Scientist: The target is a DUF317 domain-containing protein from Streptomyces.

Target sequence: MSTMTAQMSSDGGPWRLYVVLYGETEWPTFRWELPGPVPTGAERRAVLDLLGYEVAPGAAWSWSEDSRDPDDDATATILIAAVGVRPISEGR

Starting binder: SLPYLYRLRRKLEKHLRRLRREGRSEDEIELAENLIDLLEMVIGIVEYYDERGEEPSEEEYERIMPPLLAIRYQFRKQIRRWRASQ

The two are predicted to dock like this:
């Protein structure tokens, strides 16, 4: 039925990838230890698998950006990527 | 900041009323409702620290920022889809 969402973000430091779970604020999360380049598609899929998820059929990563302070575009840029996901135990 | 979060809540509530008024899909309405619920949880955490004049721990920050980023991302996405359908 519903597709869940995973997001990956950085404010210039280490990347984080998390699965959005409405109803709570503690989500399955993976954090890269050091700042670095944008994780590759393969790295993102490996992390999702580790968290128990997979990219949903037909879903593609969508990119956006924000400012650390949403009212001040002189503050650090935050890069966000999002994708539809589903639990690995699919089959139905 | 709290004033920003209160403005965001107001915008999301207006958006939800619009989705309902226009008879948009149940999935769109449910997502908007979920975003408001999530924002209320974030506001509660931020209000707790604001009332005490304290900074959230690193662990508490991780409970605030990812949800806030998700709310902003999904809300902008819903607005874009709504505008494209007009």
């Amino acid at each position: 039925m519903s597709t869940m969402t995973a997001q990956m973000s950085s404010d210039g430091g280490p990347w984080r990838l998390y699965v959005v779970l409405y109803g709570e604020t503690e989500w399955p999360t993976f954090r890269w230890e050091l700042p670095g380049p944008v994780p590759t598609g393969a790295e993102r899929r490996a992390v999702l698998d580790l968290l128990g998820y997979e990219v949903a059929p037909g879903a593609a990563w969508s990119w956006s950006e924000d400012s650390r302070d949403p009212d001040d575009d002189a503050t650090a840029t935050i890069l966000i990527a999002a994708v539809g996901v589903r639990p690995i135990s699919e089959g139905r | 900041s709290l004033p920003y979060l209160y403005r965001l809540r107001r915008k999301l509530e207006k958006h939800l009323r619009r989705l309902r008024r226009e008879g948009r899909s149940e999935d769109e309405i449910e997502l908007a409702e979920n975003l408001i619920d999530l924002l209320e949880m974030v506001i509660g955490i931020v209000e707790y620290y604001d009332e005490r004049g304290e900074e959230p721990s690193e662990e508490e920050y991780e409970r605030i920022m990812p949800p806030l980023l998700a709310i902003r991302y999904q809300f902008r996405k819903q607005i874009r889809r709504w505008r494209a359908s007009q």

Colleague: Every structure, gain and loss we discuss is a computational estimate rather than a measurement.

Scientist: The first mutant changes binder Asn34 to Tyr and Met41 to Ser in helix 2, and Ala70 to Glu and Gln74 to Met in helix 3. The originals touch, respectively, target Tyr22, loop residues 23–25, Val20 and Trp27, and Thr5. Better or worse binder?

Colleague: Far worse, by prediction. No reliable pose emerges, so contacts cannot explain it. The starting design remains the incumbent.

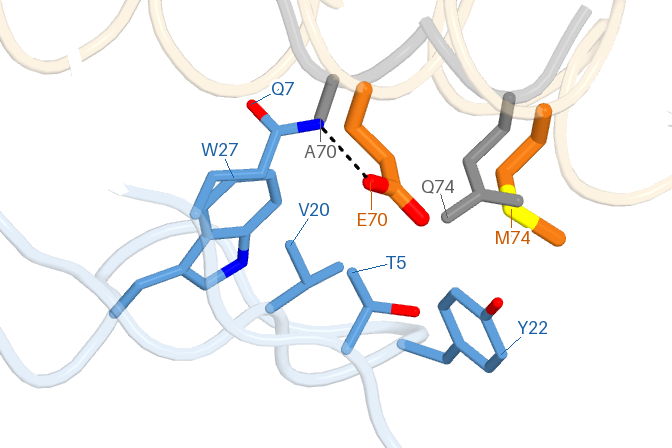
Ala70 to Glu and Gln74 to Met near target Thr5, Val20 and Trp27, with old side chains gray, new ones orange and target residues blue. Throughout, dashed lines are the polar contacts of just the one model drawn; some don't hold up in repeat predictions, and the text doesn't count them.

Scientist: How would Asn34 to Tyr, with Arg63 to Gly, Leu69 to Phe and Arg72 to Glu in helix 3, change the interaction? The arginines pair with target Glu26 and Asp66; Leu69 touches target Ile78.

Colleague: It is predicted to weaken greatly. Tyr34 and Phe69 add contacts, but both salt bridges vanish and Glu72 faces the like-charged target Asp66, probably outweighing those gains.

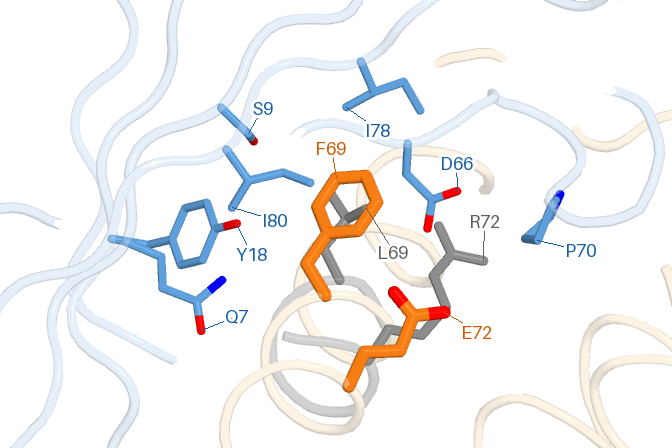
Leu69 to Phe and Arg72 to Glu near target Asp66, Ile78 and Ile80.

Scientist: If we change Asn34 to His, Met65 to Arg and Pro66 to Asn, do we lose affinity? Asn34 meets target Tyr22. In helix 3, Met65 has no steady partner and Pro66 rests on target Tyr18 and Trp27.

Colleague: No, predicted affinity rises, making this the incumbent. His34 and Asn66 keep those partners, while Arg65 grazes target Asp11 and Arg16. Removing proline may steady the helix, though no change is tested alone.

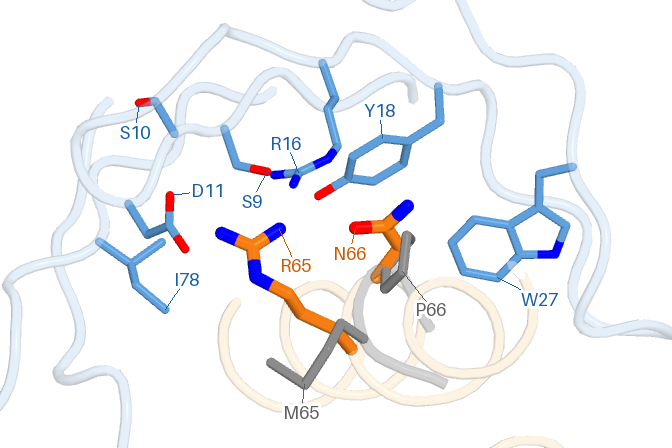
Pro66 to Asn and Met65 to Arg near target Asp11, Arg16, Tyr18 and Trp27.

Scientist: Would Leu38 to Ile and Arg76 to Tyr loosen the hold? Leu38, in helix 2, lies against target Tyr22 and Trp27. Arg76, in helix 3, engages target Asp66 and the Glu65 backbone.

Colleague: Yes, the modelled hold loosens sharply. Ile38 misses target Trp27, and Tyr76 finds no lasting partner. Poorer packing and the lost positive charge may both matter.

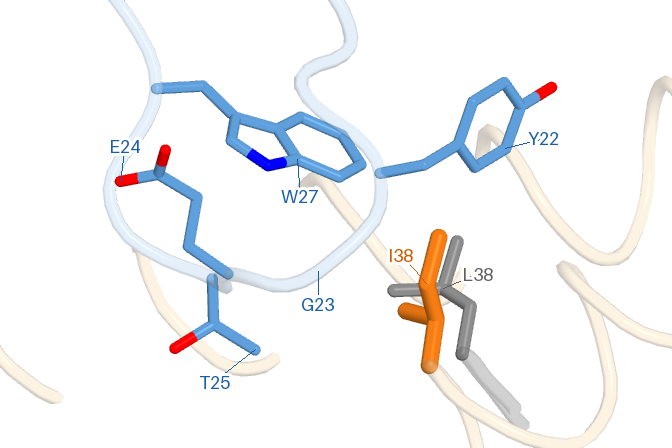
Leu38 to Ile beside target Tyr22 and Trp27.

Scientist: Is the binder worse than the incumbent after Met41 to Leu and Pro67 to Ala? Met41 covers target Gly23 through Thr25; Pro67, in helix 3, touches target Thr25 and Trp27.

Colleague: No, it is predicted to bind better, and both changes carry forward. Each gives up target Thr25 but keeps its other partners, and binder Arg65 gains a salt bridge to target Asp11. Alanine may also suit the helix better than proline.

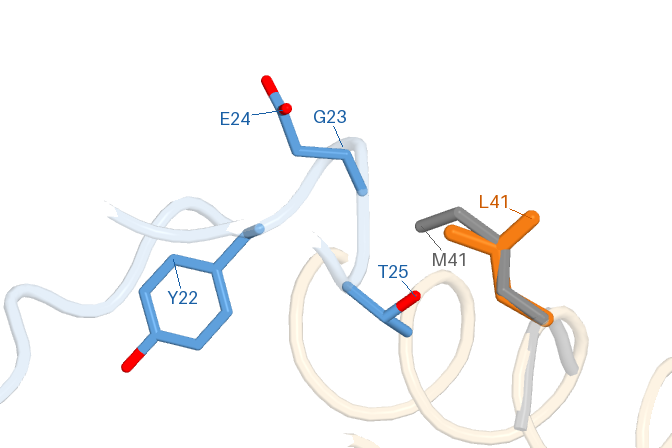
Met41 to Leu beside target Gly23, Glu24 and Thr25.

Scientist: Would Arg63 to Gln, Ala70 to Gln and Arg76 to Glu help or hurt? The arginines pair with target Glu26 and Asp66, and Ala70 sits on target Val20 and Trp27.

Colleague: Hurt badly, the predictions say. Gln70 hydrogen-bonds to target Gln7 and Tyr22, but both salt bridges go. Shedding positive charge beside acidic partners is a plausible cause.

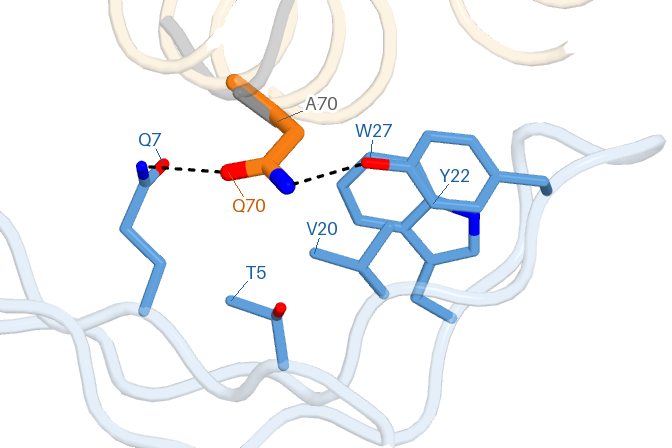
Ala70 to Gln among target Gln7, Val20, Tyr22 and Trp27.

Scientist: Do Leu38 to Ala, Arg63 to Lys, Leu69 to Phe and Arg72 to His make a better or worse binder? The originals touch, respectively, target Tyr22 and Trp27; Thr25 and Glu26; Asp66, Ile78 and Ile80; and Asp66 and Pro70.

Colleague: A much worse one, as modelled. Ala38 and His72 lose steady contact, Lys63 only brushes target Glu26, and Phe69 keeps just the isoleucines. Alanine is probably too short to reach the aromatic pair.

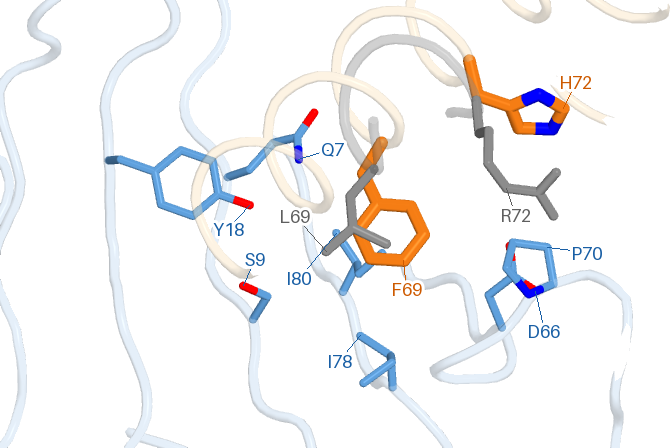
Leu69 to Phe and Arg72 to His near target Asp66, Pro70, Ile78 and Ile80.

Scientist: How would Leu31 to Glu, Asn66 to Asp and Ala70 to Tyr affect binding? Leu31, in helix 2, meets target Tyr22; Asn66 meets target Tyr18; Ala70 meets target Val20 and Trp27.

Colleague: Predicted binding weakens substantially. Asp66 pairs with target Arg16, but Glu31 leaves target Tyr22 and Tyr70 trades target Trp27 for Thr5 and Gln7. Losing cover on those rings may be the cost.

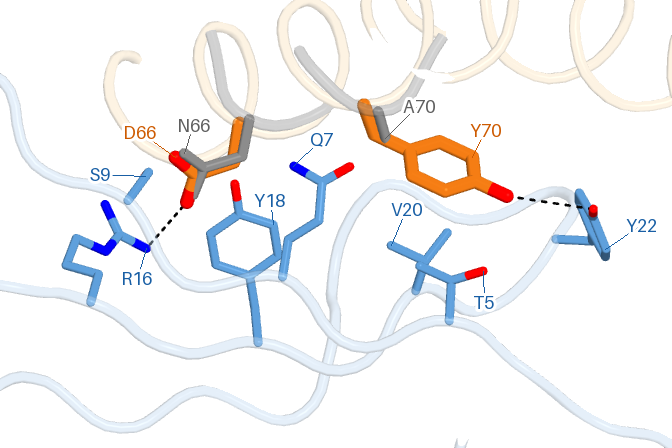
Ala70 to Tyr and Asn66 to Asp near target Gln7, Arg16, Tyr18 and Val20.

Scientist: Do we lose affinity with Arg63 to Phe, Arg65 to Lys, Leu69 to Val and Tyr73 to Trp, all in helix 3? The arginines pair with target Glu26 and Asp11, Leu69 spans target Asp66, Ile78 and Ile80, and Tyr73 hydrogen-bonds to target Ser62.

Colleague: Yes, computed affinity falls steeply. Phe63 and Trp73 still pack, but both salt bridges and the hydrogen bond disappear. Val69 reaches only target Ile80, and Lys65 approaches target Arg16, which may repel it.

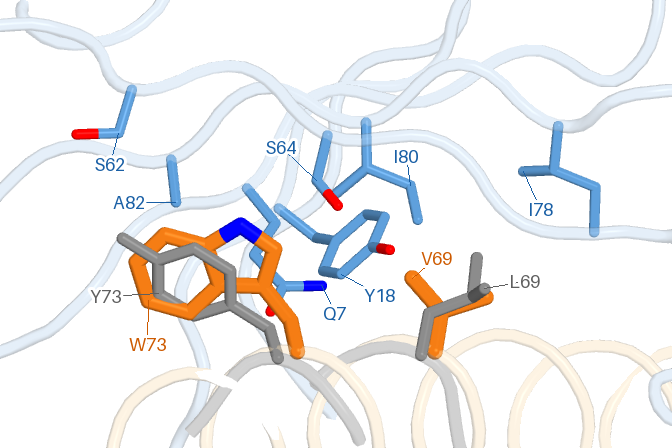
Tyr73 to Trp and Leu69 to Val near target Ser62, Ile80 and Ala82.

Scientist: Would Glu62 to Asp, Arg63 to Asn and Leu69 to Lys loosen the hold? Glu62, in helix 3, pairs with target Arg16 and Arg31; Arg63 with target Glu26. Leu69 covers target Ile78 and Ile80.

Colleague: Yes, considerably, in the prediction. Asp62 keeps both salt bridges and Lys69 adds one to target Asp11. However, Asn63 loses target Glu26, and lysine's charge may sit poorly beside the isoleucines.

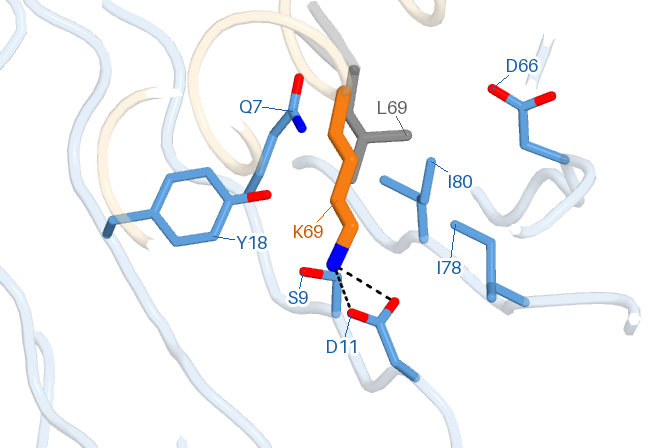
Leu69 to Lys near target Asp11, Ile78 and Ile80.

Scientist: Is it worse than the incumbent after Glu62 to Ala and Asn66 to Tyr? Glu62 bridges the target's two arginines, and Asn66 touches target Tyr18.

Colleague: Yes, it is expected to bind worse. Tyr66 adds packing and a hydrogen bond with target Arg16, which probably cannot replace Glu62's two salt bridges.

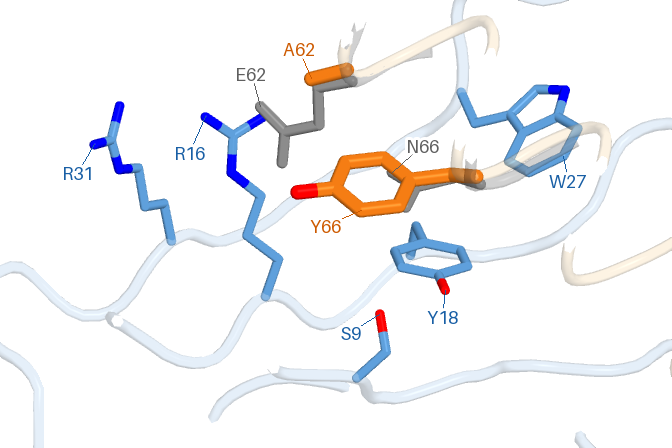
Asn66 to Tyr and Glu62 to Ala near target Arg16, Tyr18 and Arg31.

Scientist: Would Tyr4 to Ile and Leu69 to His help or hurt? Tyr4, in helix 1, rests on target Pro70; Leu69 on target Asp66, Ile78 and Ile80.

Colleague: Hurt, by prediction. Ile4 shifts to target Asp71, and His69 keeps its neighbours while hydrogen-bonding to target Asp66. Binder Arg65 loses its salt bridge, but the contacts offer no clear explanation.

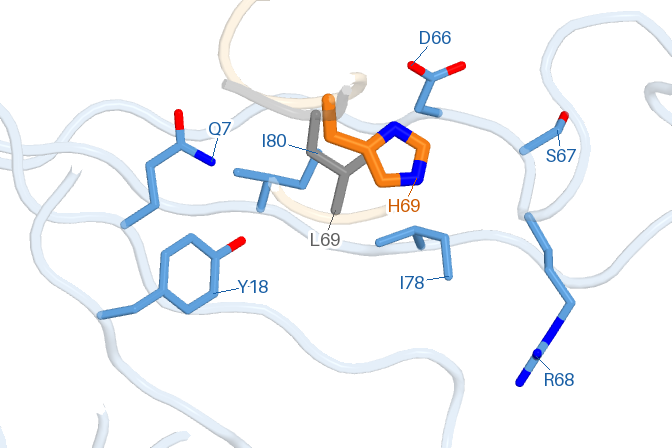
Leu69 to His near target Asp66, Ile78 and Ile80.

Scientist: Do Glu59 to Asp, Tyr61 to Glu, Gln74 to Glu and Arg76 to Lys, all in helix 3, give a better or worse binder? The first two lack steady partners, Gln74 hydrogen-bonds to target Thr5, and Arg76 pairs with target Asp66.

Colleague: A better predicted binder, and our new incumbent. Lys76 hydrogen-bonds to the target's Glu65 backbone, Asp59 and Glu74 make only glancing contact, and Glu61 has no steady partner. Several interactions disappear, so contacts leave this gain unexplained.

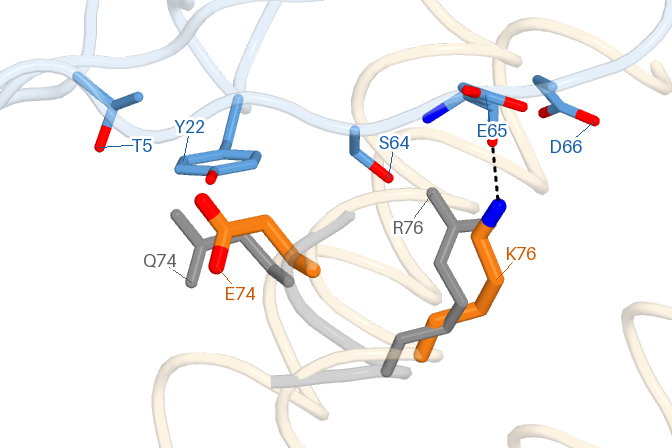
Arg76 to Lys and Gln74 to Glu near target Thr5, Glu65 and Asp66.

Scientist: How would His34 to Asn, Glu60 to Ile, Arg65 to Met and Lys76 to Arg alter the interaction? His34 touches target Tyr22, Glu60 in helix 3 has no steady partner, Arg65 now lies near target Arg16 and Arg68, and Lys76 holds the target's Glu65 backbone.

Colleague: It is predicted to weaken severely. Three changes restore starting residues, but without a dependable pose the cause stays open.

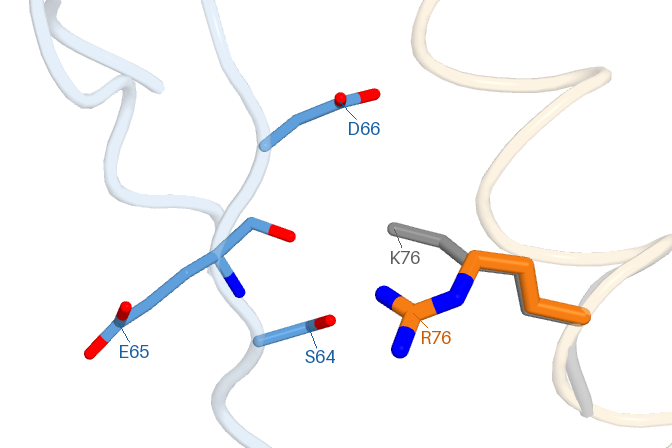
Lys76 to Arg, laid onto the incumbent's pose, near target Ser64, Glu65 and Asp66.

Scientist: If we change Asn66 to Asp, Ala67 to Arg and Ala70 to Gln, do we lose affinity? All three touch target Trp27, with Asn66 also on target Tyr18 and Ala70 on target Val20.

Colleague: Yes, predicted affinity drops heavily. Each gains a polar interaction, but only Arg67 stays on target Trp27, and binder Leu41 leaves the target loop. Larger side chains may crowd this close-fitting surface.

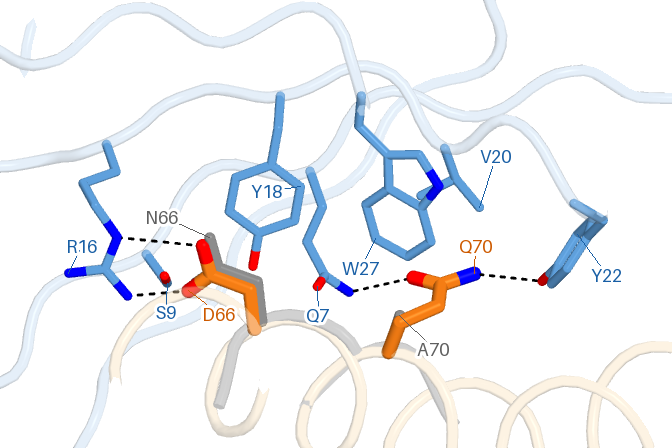
Ala70 to Gln and Asn66 to Asp near target Gln7, Arg16, Val20 and Trp27.

Scientist: Would reverting His34 to Asn, Leu41 to Met and Arg65 to Met loosen the hold? They lie by target Tyr22, Gly23 and Glu24, and Arg16 and Arg68, respectively.

Colleague: Yes, the computed hold loosens. Asn34 and Met41 keep the same partners, and Met65 removes a like-charge pairing, so these contacts don't account for it.

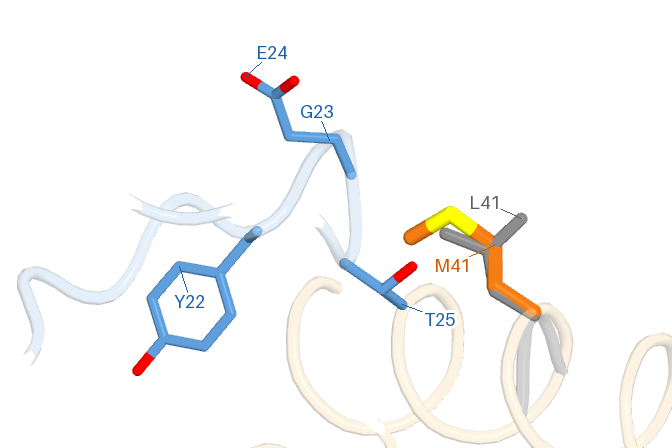
Leu41 to Met beside target Gly23 and Glu24.

Scientist: Is it worse than the incumbent after Arg7 to Tyr, Leu38 to Ile, Leu41 to Gln and Glu74 to Met? Arg7, in helix 1, pairs with target Asp71. The leucines cover target Tyr22, Trp27, Gly23 and Glu24, while Glu74 skims target Thr5 and Tyr22.

Colleague: Yes, it is predicted to bind far worse. Tyr7 loses the salt bridge, Gln41 shifts to target Thr25, and Met74 settles on target Thr5 and Val20. Ile38 keeps both rings this time, but in both Ile38 mutants binder Leu35 and Ala70 lose packing, suggesting a disturbed fit.

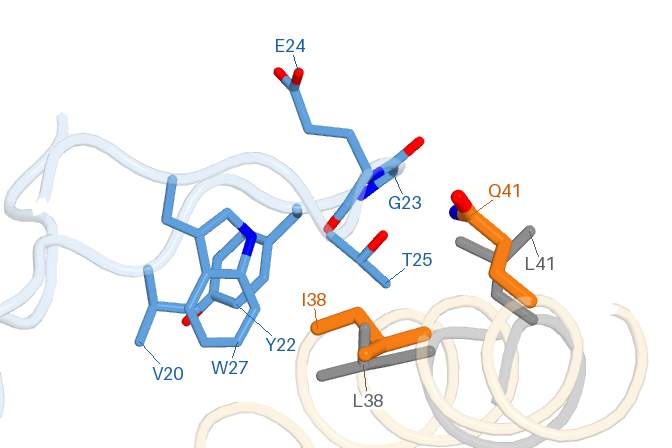
Leu38 to Ile and Leu41 to Gln near target Tyr22, Thr25 and Trp27.

Scientist: Which design comes out best?

Colleague: The incumbent, predicted to bind far better than the start, with a confidently modelled interface. It carries His34, Leu41, Asp59, Glu61, Arg65, Asn66, Ala67, Glu74 and Lys76.

Final sequence: SLPYLYRLRRKLEKHLRRLRREGRSEDEIELAEHLIDLLELVIGIVEYYDERGEEPSEDEEERIRNALLAIRYEFKKQIRRWRASQ

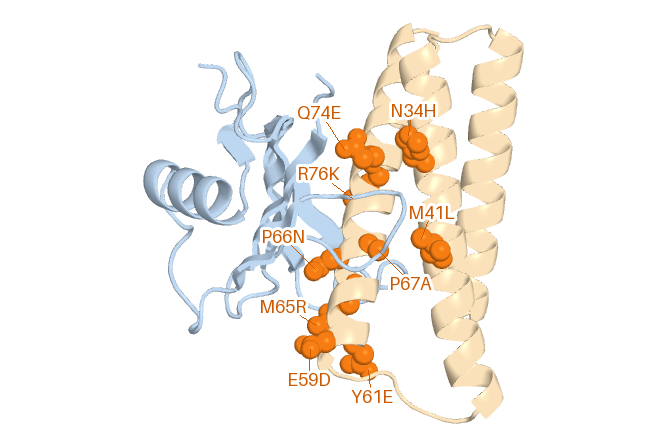
The whole final complex, target pale blue and binder pale orange, with side chains that differ from the start as orange spheres.

Scientist: What does this target want from a binder?

Colleague: The predictions favor helix 2 covering the target's Tyr22–Trp27 loop with His34 and leucines at 31, 35, 38 and 41. On helix 3, they favor compact Asn66, Ala67 and Ala70 against target Tyr18, Val20 and Trp27, with Leu69 on target Ile78 and Tyr73 on target Ala82.

Around that core, they favor binder Glu62 facing target Arg16 and Arg31, and binder Arg7, Arg63, Arg72 and Lys76 near target Asp71, Glu26, Asp66 and Glu65, respectively.

They disfavor stripping those charges, enlarging Ala70, or replacing Leu38 or Leu69, even when new hydrogen bonds or salt bridges appear. Every mutant combines changes, so each single-position preference remains an inference.